Designing a minibinder against an Asgard DinB-like protein

The target is a DinB-like domain-containing protein from the Asgard group: MDKNRVNEKQKAVKQSRACDTTMTDQFIETLAKGLKAKYTHVDPIRALQAISIDKVVEKPNPQTRSIFELLHHVVLWQNLTIEALQGHDVIWPKKGEDWPKSNAVSKEGWKELVEEFTQGLERAEIVAEMLESETPIPAWENMSASNGLLVLVQHNSYHMGQIVLLRQVLGIWPPES

The starting design is a 65-residue minibinder: HYRTVPQVEERLARFNRRIRAFREAVRTSGGKSRRRNAEVLEFLQRRRRLTRVELREARRRAAAA

Computed backbone of the complex, before any changes:
Amino acid sequence: MDKNRVNEKQKAVKQSRACDTTMTDQFIETLAKGLKAKYTHVDPIRALQAISIDKVVEKPNPQTRSIFELLHHVVLWQNLTIEALQGHDVIWPKKGEDWPKSNAVSKEGWKELVEEFTQGLERAEIVAEMLESETPIPAWENMSASNGLLVLVQHNSYHMGQIVLLRQVLGIWPPES
Amino acid sequence: HYRTVPQVEERLARFNRRIRAFREAVRTSGGKSRRRNAEVLEFLQRRRRLTRVELREARRRAAAA
């Protein structure tokens, strides 16, 4: 092997390592920003504004989850994900346990749920940004932090799309200001 | 795979800012919110300790070059 080929190989390895670290940090940071839907869809926080309590639990037909049921489900999975990303053990819900027991909530309970969602978005972003992309997460059978964060972003966006569509069907979209 | 000294220093600065914010969040919140904020604060402090170790290692590598 000639000297030039060996030198180029060593240089490429060093550049790849430095590039990988920088790209890894940027990748998970970019994914974390996806929680707030920058550049893709409506701000999830705005999507939850100005909904009267009767509309929060309204179902256009029996096959529809209400806005309350959808957000409760989102917040549950968001909180479990934040626990997992922090390195905690997680007791994953059994089938059906990831939905509320009833389609009922007080005005105060709804406000609290929206606050939990909003604060959880901030917590998830901060926790994820301070992890490395490849950090194995024990509660996910060592799935990488970036992969788990991608799942959260997808799950949140999927259900926010359902909430916005449901608001359109109910005649309460967009929020009044 | 290794961060440079400036990269680790920038990471420590980010940890310090986030820790300061979450100390305030713990102080000004209650109930479930306070518990969740305190958990994030503990996470940040734990990861900052690891990053301080990383800084010492990065400095050793830089001095050996």

All structures and binding outcomes here are computed, not measured.

Does L44→R increase binding, decrease it or leave it unchanged? L44, in the binder's second helix, packs against the target's I126 and M130. Predicted binding decreases sharply, and the variant has no reliable docked position. The likely problem is burying a charge against two hydrophobic side chains.

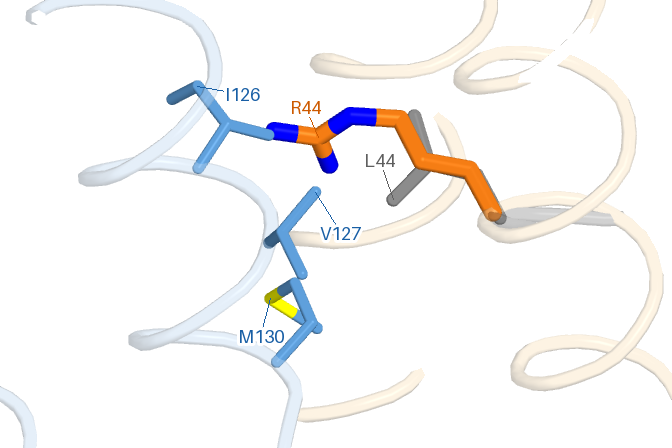
L44→R laid onto the earlier pose, with the old side chain in gray, the new one in orange and the target's I126, V127 and M130 in blue. Each close-up shows one of several predicted models, with close polar atoms joined by dashes; the discussion ignores those that don't recur across predictions.

Is Y2→P an upgrade on the starting design? Y2, in the binder's opening loop, only grazes the target's T21. It is a predicted sideways move, so the tyrosine stays. Proline makes no lasting contact, and the binder's R3 and Q7 lose touch with the target's T21 and T22, suggesting that these contacts contribute little.

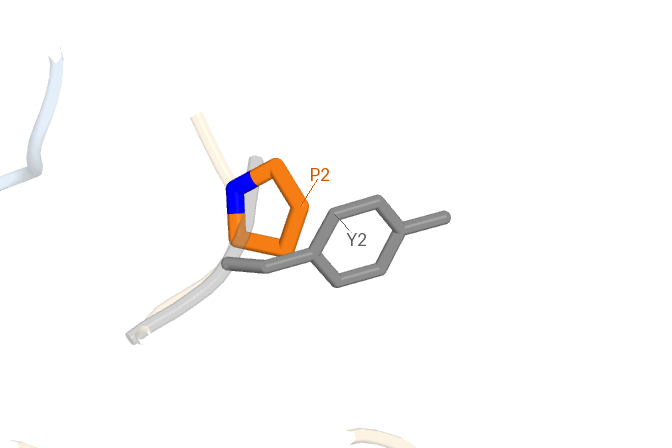
Y2→P, with no target residue close enough to draw.

Should we prioritize F15→L when choosing binders to make? F15, in the binder's first helix, rests on the target's M130. Yes, predicted binding rises, and this becomes the best design so far. Leucine keeps the contact, while the binder's F43 and R47 now reach M130 too, R47 with a hydrogen bond to its backbone. Some contacts go, including the binder's L44 on M130, but so does an unfavorable pairing of its E54 with the target's E132. The smaller side chain may let the helices settle better around the methionine.

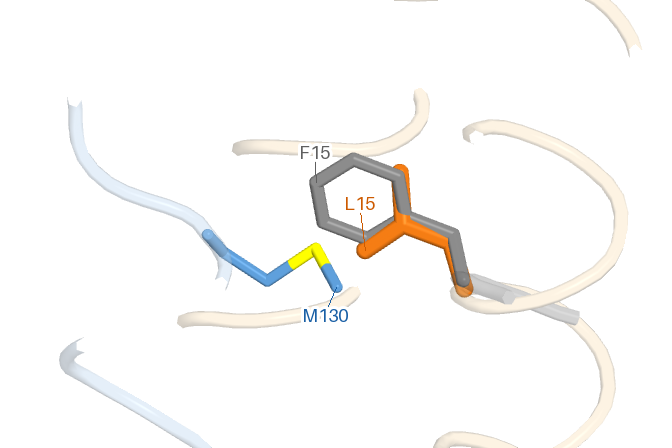
F15→L beside the target's M130.

If we introduce Q7→T, should we expect the binder to improve? In the best design so far, first-helix Q7 just brushes the target's A18. No, expect a steep decline. Threonine has no stable contact, and the binder shifts: its R3 and R11 lose salt bridges to the target's D25, R3 also loses E132, and its R14 and R18 both pair with the target's E125. Glutamine's faint contact cannot explain this, though threonine's weaker preference for helices might.

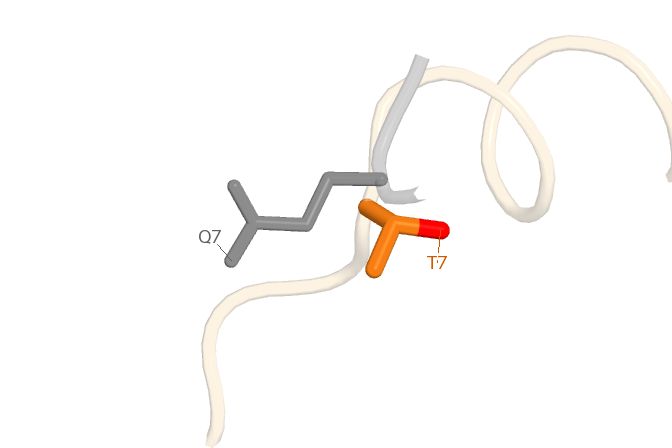
Q7→T, with no target residue near enough to show.

Does R36→Q weaken or strengthen the binder's grip? Second-helix R36 packs against the target's N79 and R123, an uncomfortably like-charged neighbor, and forms a salt bridge with its E116. The modelled grip weakens greatly. Glutamine hydrogen-bonds to the target's N79, E83, Q86 and R123, but the binder moves, breaking the salt bridges from its R3 to the target's D25 and E132 and from its R11 to D25. The new local bonds seem to favor a placement that is poorer overall.

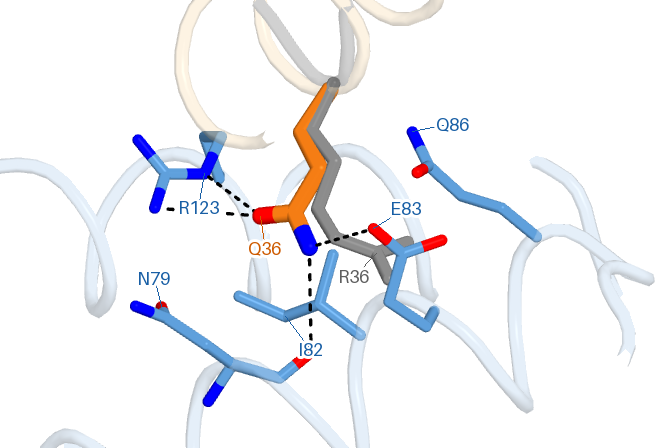
R36→Q among the target's N79, I82, E83, Q86 and R123.

Does R36→H bind better or worse than the best design so far? It replaces the same arginine, with its contacts to the target's N79, E116 and R123. Neither: predicted binding is about the same, and arginine stays. Histidine touches only R123, and the binder's R11 loses the target's D25, but the pose holds. The E116 bridge therefore looks dispensable, and glutamine's trouble more likely came from the shift.

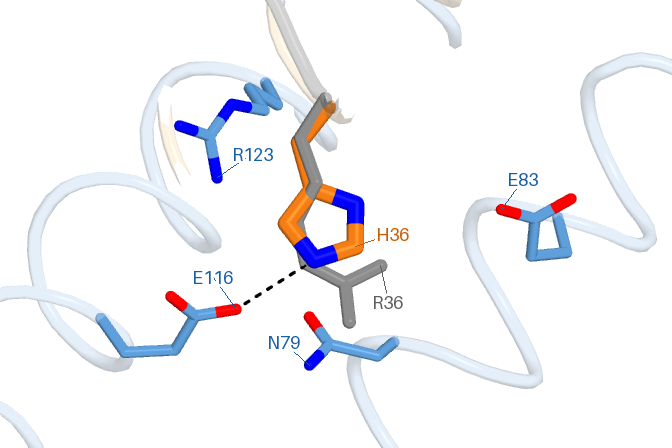
R36→H with the target's N79, E83, E116 and R123.

Is binding increased, decreased or unchanged by R3→K? R3, in the binder's opening loop, lies against the target's T21 and forms salt bridges with its D25 and E132. Predicted binding is decreased. Lysine keeps T21 and E132 but misses D25, and the binder's R47 loses its own bridge to E132. Arginine's broad charged tip probably spans two acids in a way that lysine's single amine cannot.

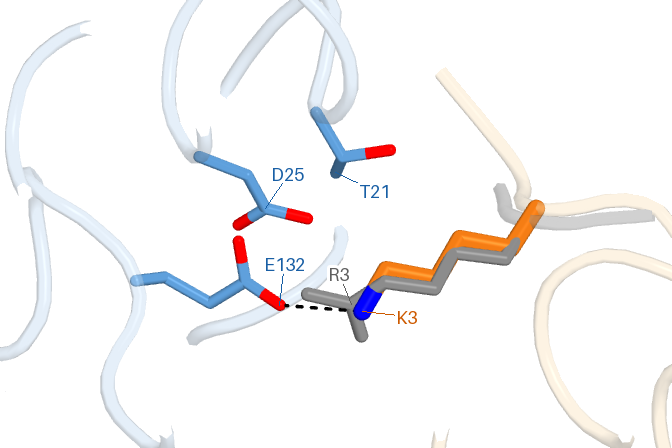
R3→K with the target's T21, D25 and E132.

Is R18→I an upgrade on the best design so far? First-helix R18 packs on the target's I126 and pairs with its E129. No, the prediction is a sideways move, and the mutation is left behind. Isoleucine only skims the target's I126 and M130, and the binder's R47 stops packing on M130. The lost salt bridge apparently matters little.

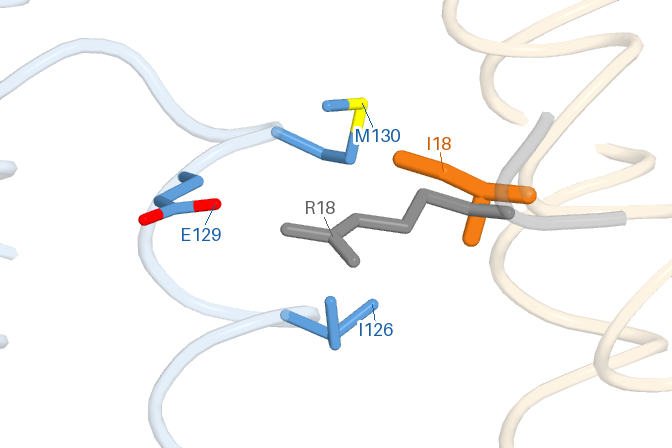
R18→I near the target's I126, E129 and M130.

Should F43→H be a priority? F43, in the binder's second helix, lies across the target's Q86, V127, M130 and L131. No, predicted binding falls a long way. Histidine retains only M130, and the binder shifts, losing the salt bridges made by its R3 and the one from its R11 to the target's D25. A smaller, more polar ring probably covers this largely hydrophobic patch poorly.

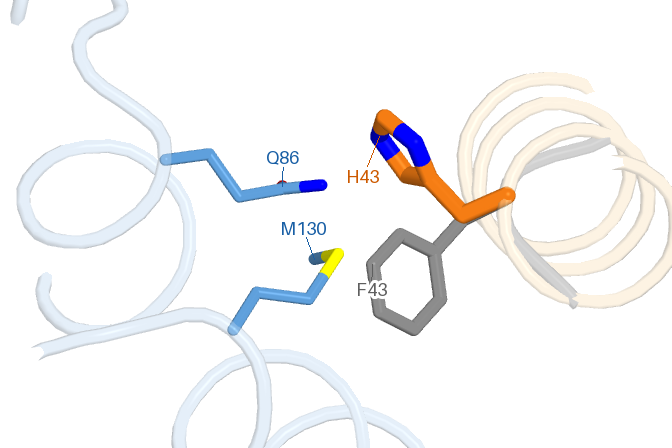
F43→H with the target's Q86 and M130.

Should we expect R18→Y to improve the binder? R18 still packs on the target's I126 and forms a salt bridge with its E129. Yes, improvement is expected, and this variant, which also carries F15→L, becomes the best design so far. Tyrosine packs against the target's I126, E129 and M130 and hydrogen-bonds to E129, while the binder's V40 regains a backbone hydrogen bond to the target's Q86. The ring seems to supply packing that isoleucine could not reach, without giving up a polar link.

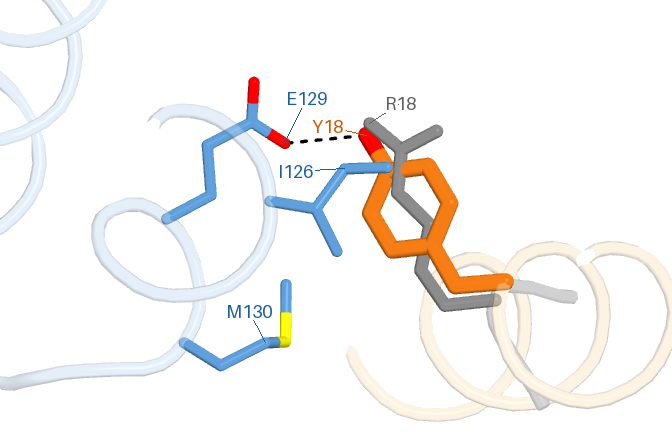
R18→Y against the target's I126, E129 and M130.

Does R14→M tighten or loosen the grip? First-helix R14 forms a salt bridge with the target's E29 and leans on its M130. The predicted grip loosens. Methionine preserves the M130 packing but cannot pair with E29, and the binder's R3 loses the target's D25 too. Charge appears to matter here as well as packing.

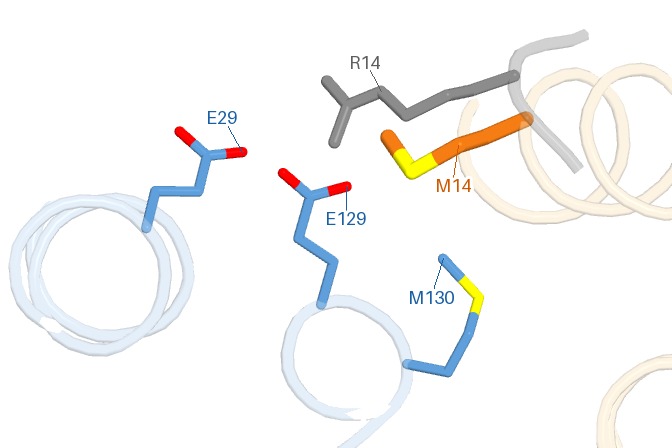
R14→M with the target's E29, E129 and M130.

If we ordered L44→G, would it bind better or worse? The binder's L44 now packs on the target's I126. Much worse, the prediction says. Glycine hardly reaches the target's M130, while the binder's R14 loses its packing there and its V40 loses the bond to the target's Q86. Glycine probably leaves a gap and loosens the helix. Together with the arginine result, this suggests that the position needs hydrophobic bulk.

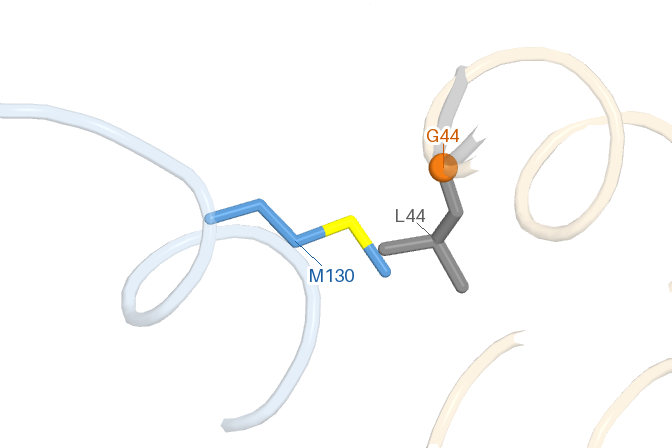
L44→G near the target's M130.

Does V40→Y raise binding, lower it or leave it alone? Second-helix V40 nestles against the target's R123 and V127, and its backbone bonds to the target's Q86. Predicted binding drops heavily, with no convincing bound arrangement. Tyrosine is probably too large for a spot where the helix runs so close to the target.

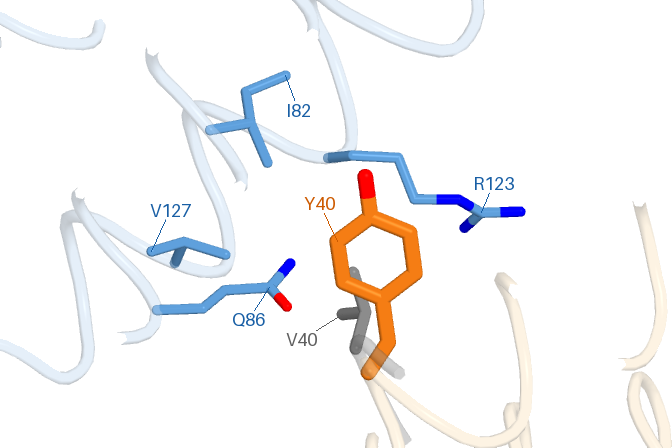
V40→Y with the target's I82, Q86, R123 and V127.

Would R47→K be an upgrade? Second-helix R47 packs on the target's M130, hydrogen-bonds to its backbone and pairs with the target's E132. It is a sideways move in the prediction, so arginine remains. Lysine keeps only the packing, and the binder's R11 trades its E132 bridge for contact with M130. R47's polar links seem to be optional.

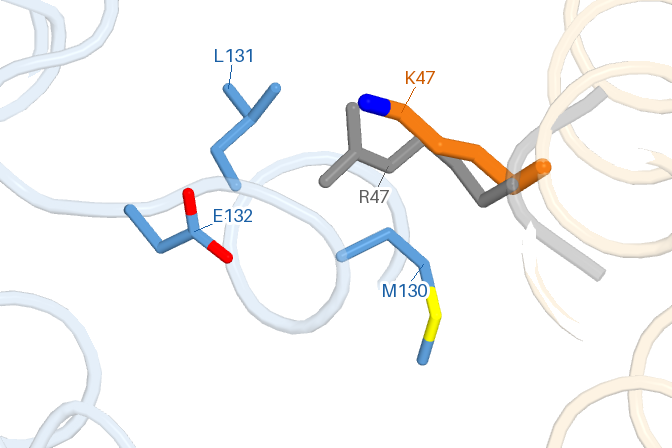
R47→K with the target's M130, L131 and E132.

Should we prioritize Q7→T now that the binder carries Y18? Here the binder's Q7 lightly touches the target's T22. No, predicted binding falls. Threonine again finds no steady partner, the binder's R3 loses the target's D25 and E132, and its R11 loses a hydrogen bond to the backbone of the target's M130. In both backgrounds the effect looks indirect, perhaps through the way the first helix positions R3.

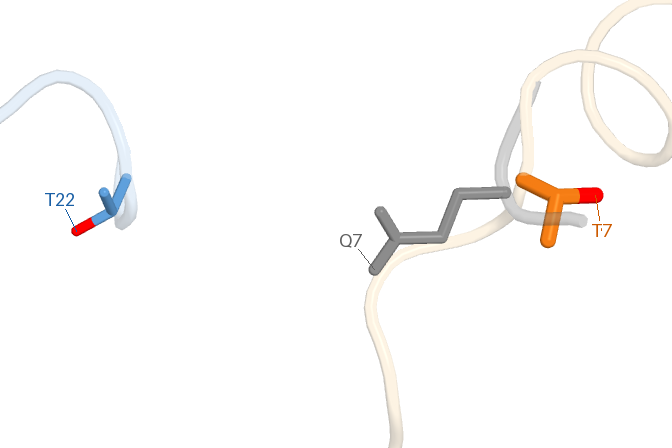
Q7→T near the target's T22.

Should we expect a gain from F43→M? The binder's F43 still covers the target's Q86, V127, M130 and L131. No, expect a large decline, with no dependable binding pose. Methionine is hydrophobic but flexible, and histidine is flat but polar, so the site seems to need phenylalanine's combination of a broad ring and a nonpolar surface.

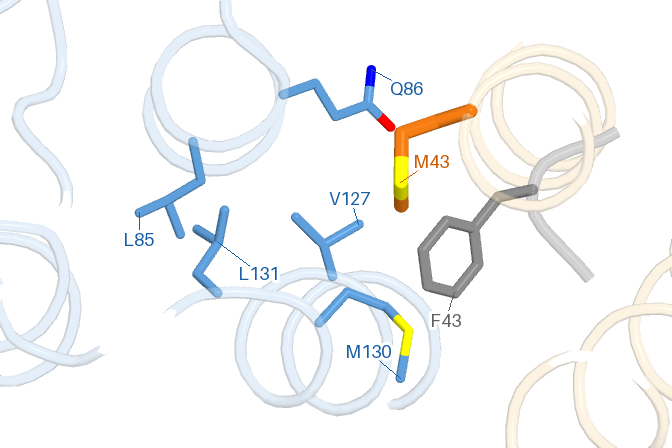
F43→M with the target's L85, Q86, V127, M130 and L131.

The best design overall carries F15→L + R18→Y. It is predicted to bind far better than the starting design, with a confidently modelled interface.

Its sequence is: HYRTVPQVEERLARLNRYIRAFREAVRTSGGKSRRRNAEVLEFLQRRRRLTRVELREARRRAAAA

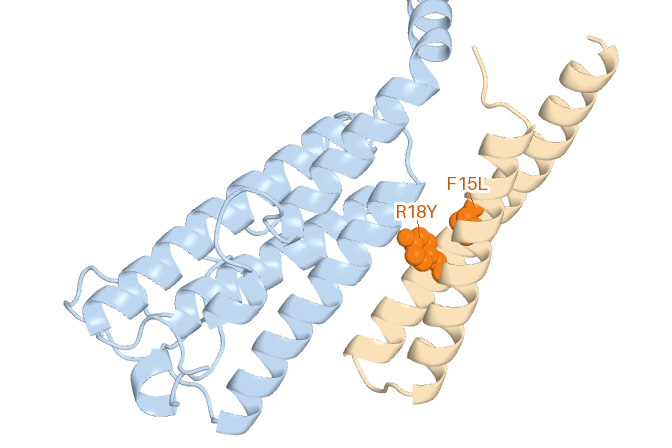
The final complex, with the target in pale blue, the binder in pale orange and the side chains that differ from the start as orange spheres.

The predictions favor a binder that closely covers the target's hydrophobic I126, V127, M130 and L131. On the binder, that means phenylalanine at 43, a hydrophobic side chain such as leucine at 44 and a compact valine at 40. Leucine is preferred to phenylalanine at 15, and tyrosine at 18 adds packing while bonding to the target's E129.

Around that core, the predictions favor arginine at binder position 3 for the target's D25 and E132, and at 14 for its E29. Binder positions 2 and 47 look more forgiving, and 36 accepts histidine. They argue against a charge or a gap at 44, a bulky ring at 40, histidine or methionine at 43, threonine at 7 and glutamine at 36, where extra hydrogen bonds come at the expense of the overall pose.